# A nanobody against a DUF2283 domain-containing protein

The starting design was a nanobody modelled against the strands and an adjoining helix of a DUF2283 domain-containing protein from an Anaerolineae bacterium. All structures and binding outcomes here were computed, with no experimental measurements behind them.

Target, possibly one domain of the protein: MTPYTHDYHRDADILEVFFADEEATAAVHLTPDIVLHFRAEDGRAISLIFNNFSHLARPDEYGPRAFRLEAEQWPEPLRAVVWRILTSAPANEWLVISSYYPPRVRRAIPLAAVRPVHVPAAL

Starting nanobody: DVQLVESGGGLVQPGGSLRLSCAASESIVRRSAMAWYRQGPGEQRELVAVITSRANPYYADSVKGRFTISRDNAKNMVYLLMSNLRPEDTAVYYCNRGSDGPWGQGTQVTVSS

This is the structural model for those sequences.
């Protein structure tokens, strides 16, 4: 059984990663450029879509490019299941989640990055 | 491989609407992003819109808010609803899985008073 496949549209710079061959019942924009499709009822990840993928995945001169997860904009009833998906297989095989603690902000800012092992394979 | 046939073009006045259709020969379109491109007279082919296999749409800035891409995977169809058409939208419109050929004959859209 193949765990997943992907489709990259070069002209649009859009990557779609397929985790399951089922219909999603929910979708959440993790960031403006990244959409997670999943089944809200059981928390099954269906697909992950990256707009601007080459930019998101390319390390800059300071290291791997991380981007802020805008969890405050996710529908509140879905936040817990989305976090569970992001921290579990298969989604955590594509995204690594971390935290940033700015000096003047009292709470952590959640960050994500595309795992480098997938960048050459996707392109 | 997959054959794609465009239809629905025609002559329309500025401000008018048209709906283009793209018929795919095989279900492979269900698992791929599909796109509409256009090529105006003497111009290079340009991307107009993309729809992912999960039906998330993306648009070029020049058409955003006026065009709507959609798909019907049960019928192996991709659509482009064009509204508020302008003379600069005049082009041959092509449906394709990517920027690589082969390209079909396309469907002509002419926006003229």
């Amino acid at each position: 059984m193949t765990p997943y496949t992907h489709d990259y549209h070069r002209d649009a710079d859009i990557l779609e990663v397929f985790f399951a061959d089922e219909e999603a019942t929910a979708a959440v924009h993790l960031t403006p450029d990244i959409v997670l499709h999943f089944r809200a009822e059981d928390g099954r990840a269906i697909s992950l879509i990256f707009n601007n993928f080459s930019h998101l995945a390319r390390p800059d001169e300071y290291g791997p490019r991380a981007f802020r997860l805008e969890a405050e904009q996710w529908p509140e009833p879905l936040r817990a299941v989305v976090w569970r998906i992001l921290t579990s297989a298969p989604a955590n095989e594509w995204l690594v989640i971390s935290s940033y603690y700015p000096p003047r902000v009292r709470r952590a800012i959640p960050l994500a990055a595309v795992r480098p092992v997938h960048v050459p394979a996707a392109l | 491989d997959v054959q794609l046939v465009e239809s629905g073009g025609g002559l329309v006045q500025p401000g008018g609407s048209l709906r283009l259709s793209c018929a795919a020969s095989e279900s492979i379109v269900r698992r791929s992003a599909m796109a509409w491109y256009r090529q105006g007279p003497g111009e290079q082919r340009e991307l107009v819109a993309v729809i992912t296999s999960r039906a998330n749409p993306y648009y070029a800035d020049s058409v955003k808010g006026r065009f709507t891409i959609s798909r019907d995977n049960a019928k192996n169809m991709v659509y482009l609803l064009m509204s508020n058409l302008r003379p600069e939208d005049t082009a041959v419109y092509y449906c394709n899985r990517g920027s690589d050929g082969p390209w079909g004959q396309g469907t002509q859209v002419t926006v003229s008073s």

Numbering runs sequentially along each chain, without an antibody scheme. The binder's CDR1 lay by target Asp7 and His9, while CDR2 crossed Ile14, Glu16, Phe18, His37 and Ile49. CDR3 and framework residues Tyr37 and Leu47 met the helix at target Arg10 to Ala12. Each variant was compared with the baseline, the best design up to that point.

## CDR1 and the CDR2 tip

R31F replaced a CDR1 arginine that only grazed target Asp7, Phe18 and Asp21. With this substitution, recognition of the target was predicted to continue essentially unaltered. Phe31 rested against Asp21 and binder Arg30 gained a salt bridge to that aspartate, but the baseline stayed.

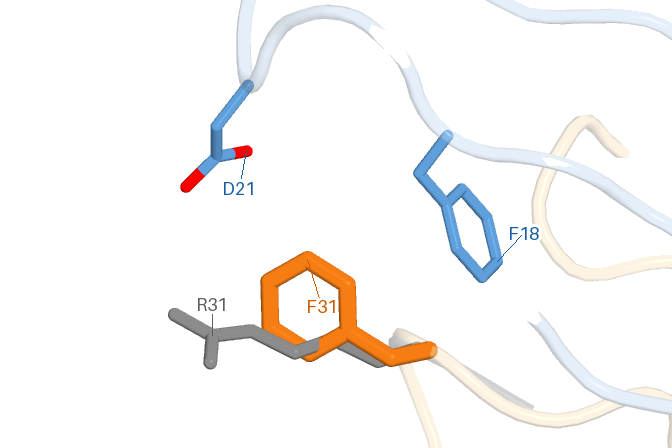
R31F near target Phe18 and Asp21, with the old side chain gray, the new one orange and target residues blue. Throughout, dashed lines are the polar contacts of just the one model drawn; the discussion ignores those that don't recur across predictions.

R54I changed a CDR2 arginine that hydrogen-bonded through its backbone to target Glu16 and also bonded to the backbone of Ala20. Predicted affinity went down sharply. No reliable pose emerged, though a branched hydrophobe plausibly fitted badly beside the charged Glu16.

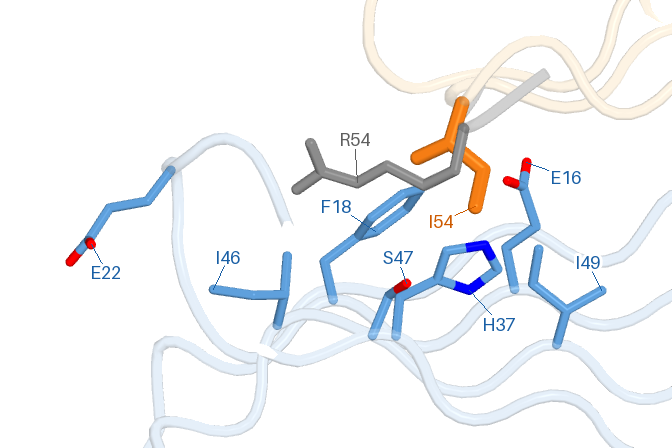
R54I among target Glu16, Phe18, His37 and Ile49.

A33Y enlarged a CDR1 alanine that sat against target His9 and made a backbone hydrogen bond to Asp7. Computed affinity turned out far lower. The complex could not be modelled with confidence, perhaps because the ring was too large for such a close approach.

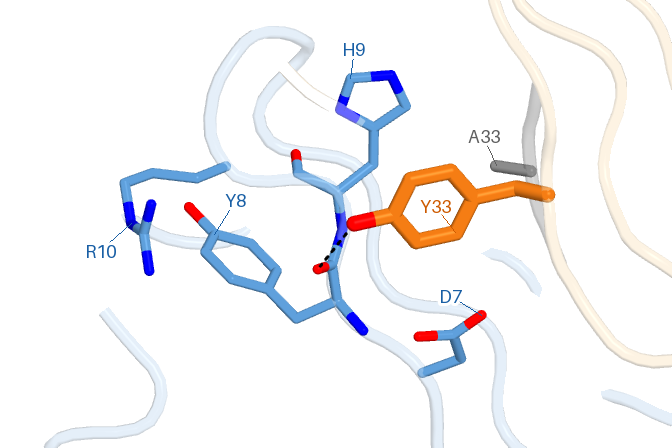
A33Y beside target Asp7, Tyr8, His9 and Arg10.

R31H again replaced the arginine loosely placed near target Asp7, Phe18 and Asp21. It appeared inconsequential for predicted binding. His31 reached target Tyr4 while binder Val50 lost touch with Ile14, and the starting design remained the baseline.

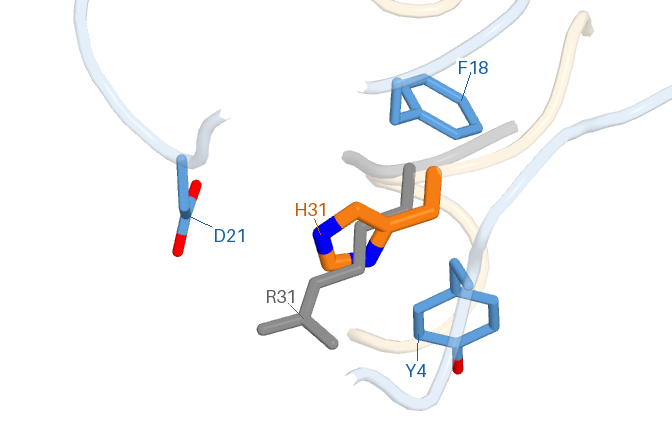
R31H with target Tyr4, Phe18 and Asp21.

## Position 58 and target Ile14

The variant combining R31I and Y58S replaced that same arginine and a CDR2 tyrosine lying against target Ile14 and Asn51. It was predicted to be much the weaker binder. It gave no trustworthy pose. The tolerance of position 31 so far cast suspicion on the short serine, but neither substitution was tested alone.

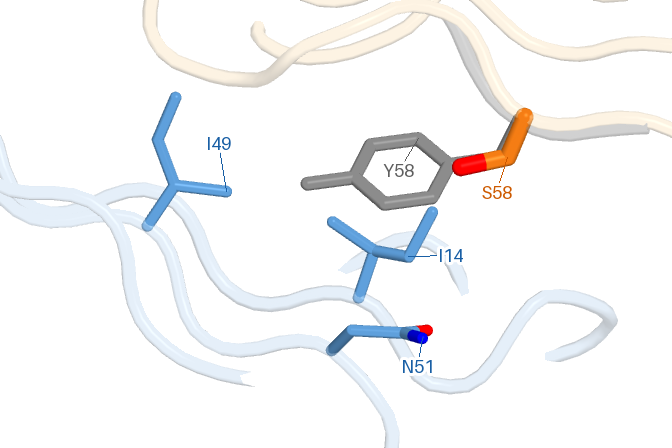
Y58S near target Ile14, Ile49 and Asn51, with the variant laid onto the earlier design's pose.

Y58I changed only the tyrosine covering target Ile14 and Asn51. Binding was expected to be poorer. The placement was again uncertain, so I can only infer that a short hydrophobic side chain could not stand in for the ring.

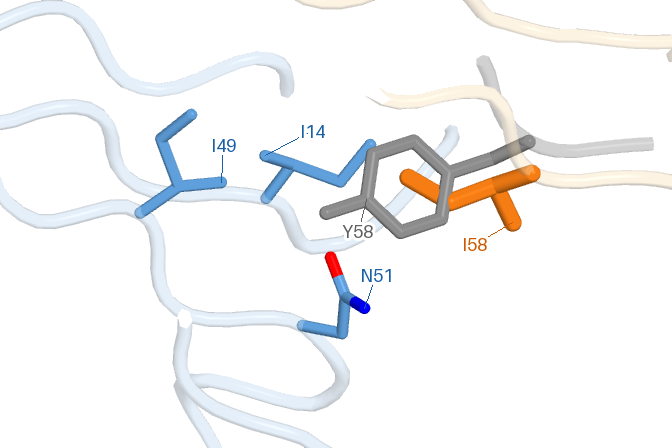
Y58I beside target Ile14, Ile49 and Asn51.

Y58K exchanged that ring, with its Ile14 and Asn51 contacts, for a flexible, charged chain. Predicted recognition of the target improved, and this became the baseline. Lys58 still lay on Ile14 and added hydrogen bonds to target Asn51 and the Ala12 backbone, while binder Thr52 took over Val50's contact with Ile14. Lysine probably worked by combining a long nonpolar stem with a polar tip, which neither serine nor isoleucine offered.

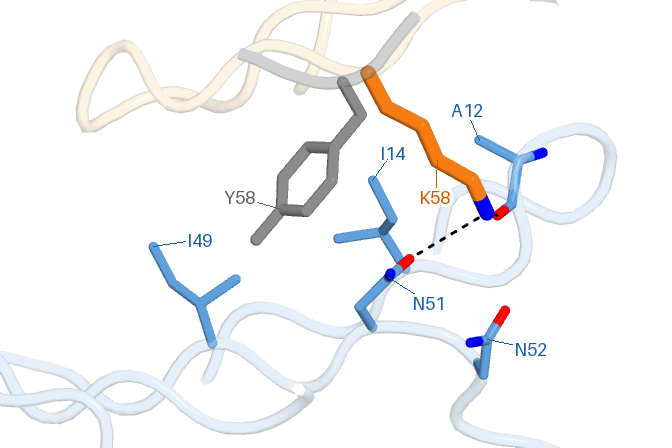
Y58K with target Ala12, Ile14, Ile49, Asn51 and Asn52.

## Around target Glu16

R54N shortened the arginine, which now touched target Ile49 as well as bonding to Glu16 and Ala20. Predicted affinity went down. Asn54 bonded to target His37 and kept the Ile49 contact, but lost both earlier bonds. Binder Ala33 switched its backbone bond from Asp7 to Glu16, and Asn56 lost its bond to His37. Binder Arg31 also lost a salt bridge to Asp21. Despite new CDR3 bonds to His9, this looked like an unfavorable shift of the interface.

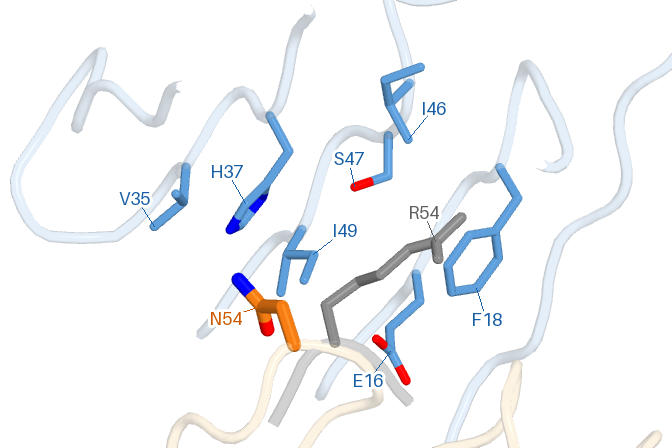
R54N among target Glu16, Phe18, His37 and Ile49.

S53L replaced a CDR2 serine that touched target Phe18 and bonded to Glu16 through both backbone and side chain. Modelled affinity came out far lower. With no dependable pose to inspect, my guess is that leucine crowded the backbone's approach to Glu16.

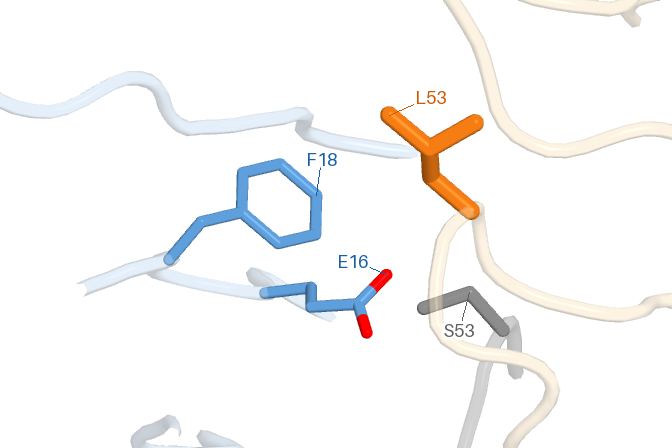
S53L beside target Glu16 and Phe18.

A33I and R54S came together, changing the alanine at target Asp7 and His9 and the arginine at Glu16, Ala20 and Ile49. The pair appeared beneficial to predicted binding and was carried forward. Ile33 kept the backbone bond to Asp7 and packed against Asp7, His9, Ile14 and Glu16, apparently filling space where tyrosine had not fitted. Ser54 kept the backbone bond to Glu16, added bonds to Glu16 and target Ser47, and touched His37. Binder Ala35 also reached His9, and Ser99 bonded to the helix backbone. This variant alone could not divide the credit.

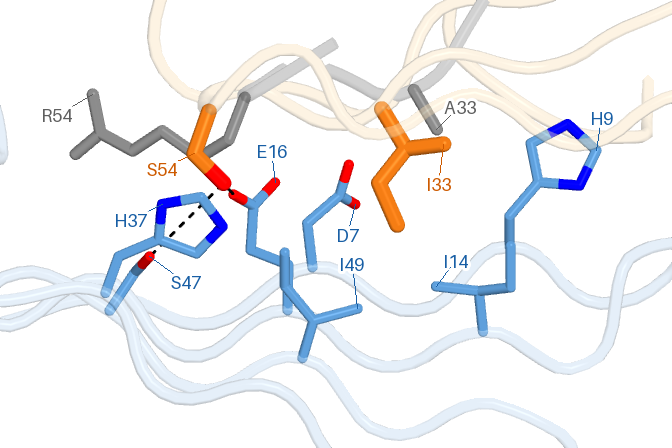
A33I and R54S with target Asp7, His9, Ile14, Glu16, His37 and Ser47.

S53G removed the side chain of the serine doubly bonded to target Glu16. The variant was computed to be the stronger binder and became the baseline. Gly53 kept only the backbone bond, and binder Thr52 lost a contact with Glu16. The contacts did not explain the gain, though glycine may have let the loop settle more comfortably.

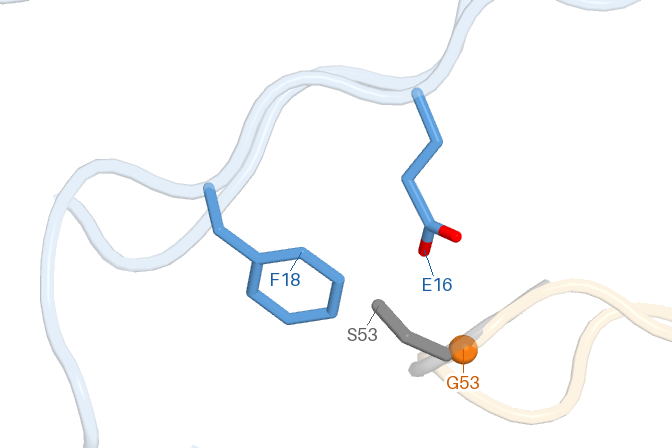
S53G next to target Glu16 and Phe18.

## CDR3 and the flanking contacts

D100W replaced the CDR3 aspartate that formed a salt bridge with target Arg10. Binding was predicted to be poorer. Trp100 hardly reached Arg10, and binder Ser99 lost its bonds to the Arg10 and Asp11 backbone. The charge pair had probably helped hold the loop against the helix.

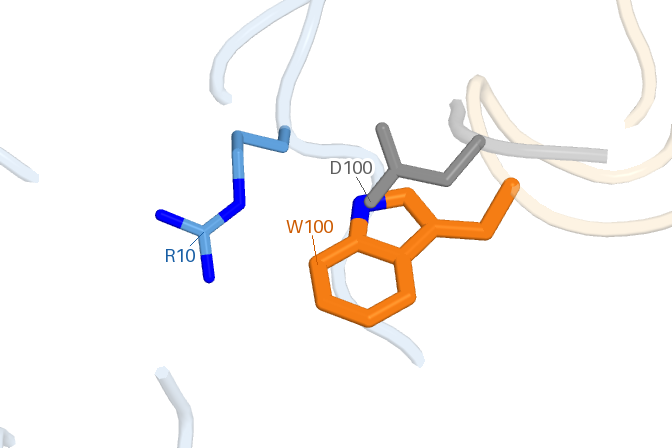
D100W beside target Arg10.

R31Y changed an arginine that by now rested on target Phe18. Predicted recognition stayed about the same. Tyr31 touched target Thr5 and Phe18 and hydrogen-bonded to Asp21, but these extra contacts did not displace the baseline.

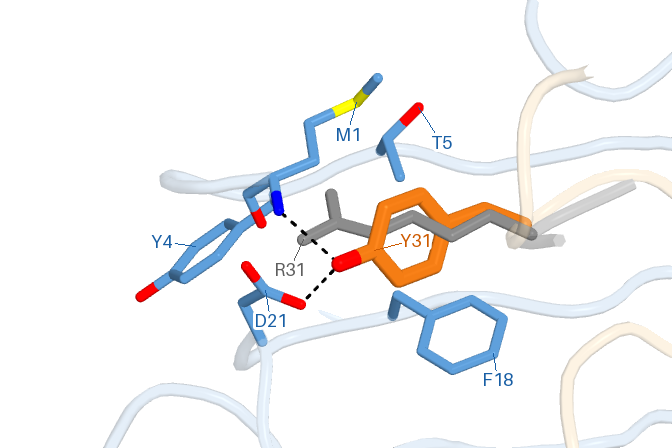
R31Y among target Tyr4, Thr5, Phe18 and Asp21.

R31L and N56L replaced the arginine on target Phe18 and a CDR2 asparagine that bonded to His37 and touched Ile49. Predicted affinity held roughly level, so neither was kept. Leu31 stayed on Phe18, Leu56 lay against target Val35 and Ile49, and binder Lys58 regained a bond to Asn51. These contacts may have offset the lost His37 bond.

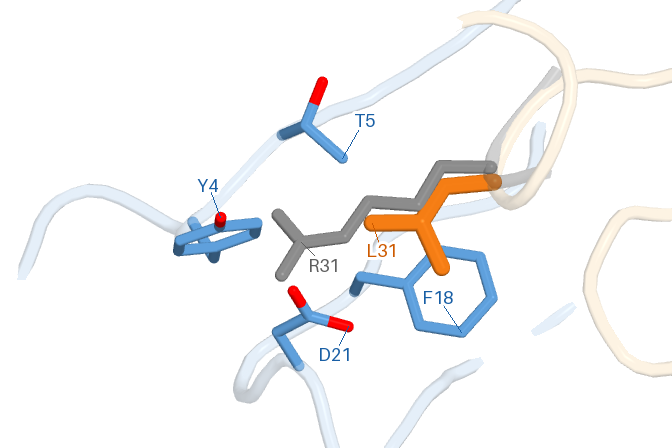
R31L near target Tyr4, Thr5, Phe18 and Asp21.

S54R restored arginine in place of the serine that bonded to target Glu16 and Ser47 and touched His37. Computed affinity turned out lower. Arg54 kept the backbone bond and lay on Phe18, Ser47 and Ile49, but lost the serine's other hydrogen bonds. This isolated a benefit of serine in this background, probably because its short hydroxyl group fitted between Glu16 and Ser47.

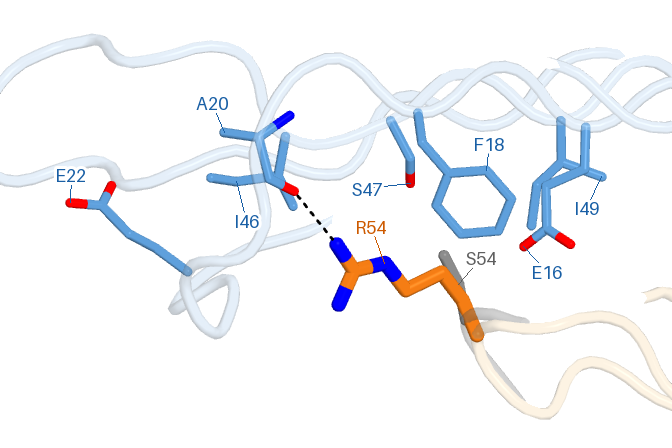
S54R among target Glu16, Phe18, Ser47 and Ile49.

R31K swapped the arginine on target Phe18 for another basic residue. It appeared to make little difference to predicted binding and was not adopted. Lys31 kept Phe18 and formed a salt bridge with Asp21, perhaps too exposed to solvent to matter.

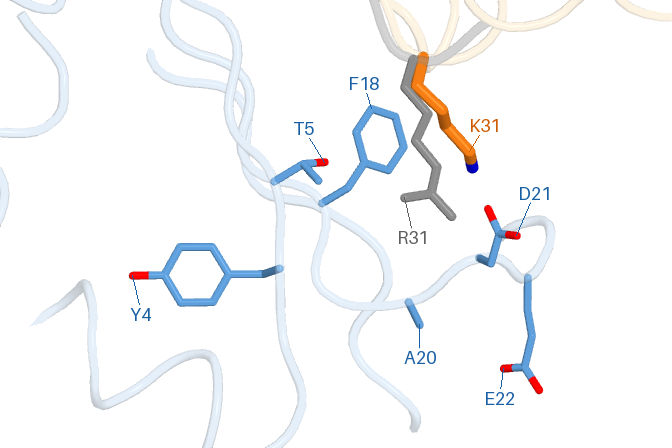
R31K with target Phe18, Ala20, Asp21 and Glu22.

G53K and S99D changed the glycine bonded to target Glu16 and the CDR3 serine nestled against Arg10 and Asp11 and bonded to their backbone. This variant was predicted to be the weaker binder. Lys53 kept the backbone bond and touched Phe18, which binder Arg31 no longer did. Asp99 only brushed Arg10, possibly repelled by Asp11. Either substitution could have been responsible.

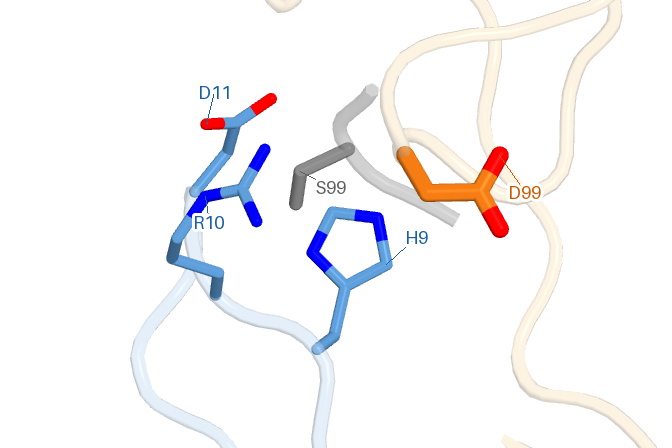
S99D beside target His9, Arg10 and Asp11.

## The whole interface

The best design carried A33I, S53G, R54S and Y58K. It was predicted to bind far better than the start, with moderate confidence in the modelled interface.

Its sequence: DVQLVESGGGLVQPGGSLRLSCAASESIVRRSIMAWYRQGPGEQRELVAVITGSANPKYADSVKGRFTISRDNAKNMVYLLMSNLRPEDTAVYYCNRGSDGPWGQGTQVTVSS

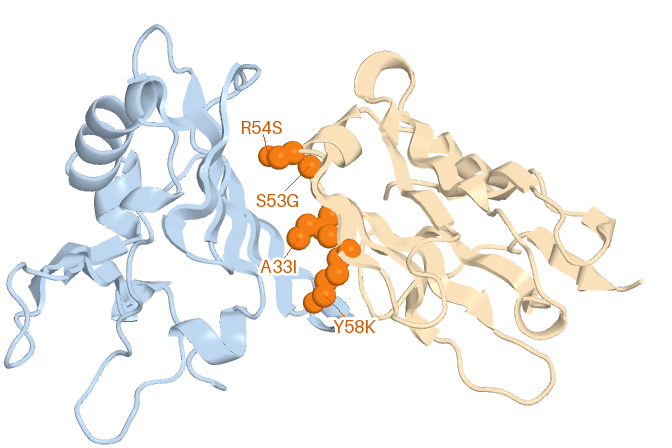
The final complex, with the target pale blue, the binder pale orange and side chains differing from the start as orange spheres.

The predictions favored a close fit to the target's strands, with backbone bonds from binder position 33 to Asp7 and from 53 and 54 to Glu16. That meant glycine at 53, a small hydroxyl at 54, and a long, polar-tipped lysine at 58 across target Ile14. Isoleucine suited 33, although its own contribution was never isolated. At the target's helix, the models favored keeping an acidic residue at 100 for Arg10, and binder Ser99 made backbone-directed bonds that aspartate did not reproduce. Framework Tyr37 and Leu47 also lay there but were never varied.

The predictions argued against tyrosine at 33, leucine at 53, isoleucine, asparagine or arginine at 54, isoleucine at 58 and tryptophan at 100. Position 31 accepted varied side chains, but extra contacts there brought no clear predicted gain.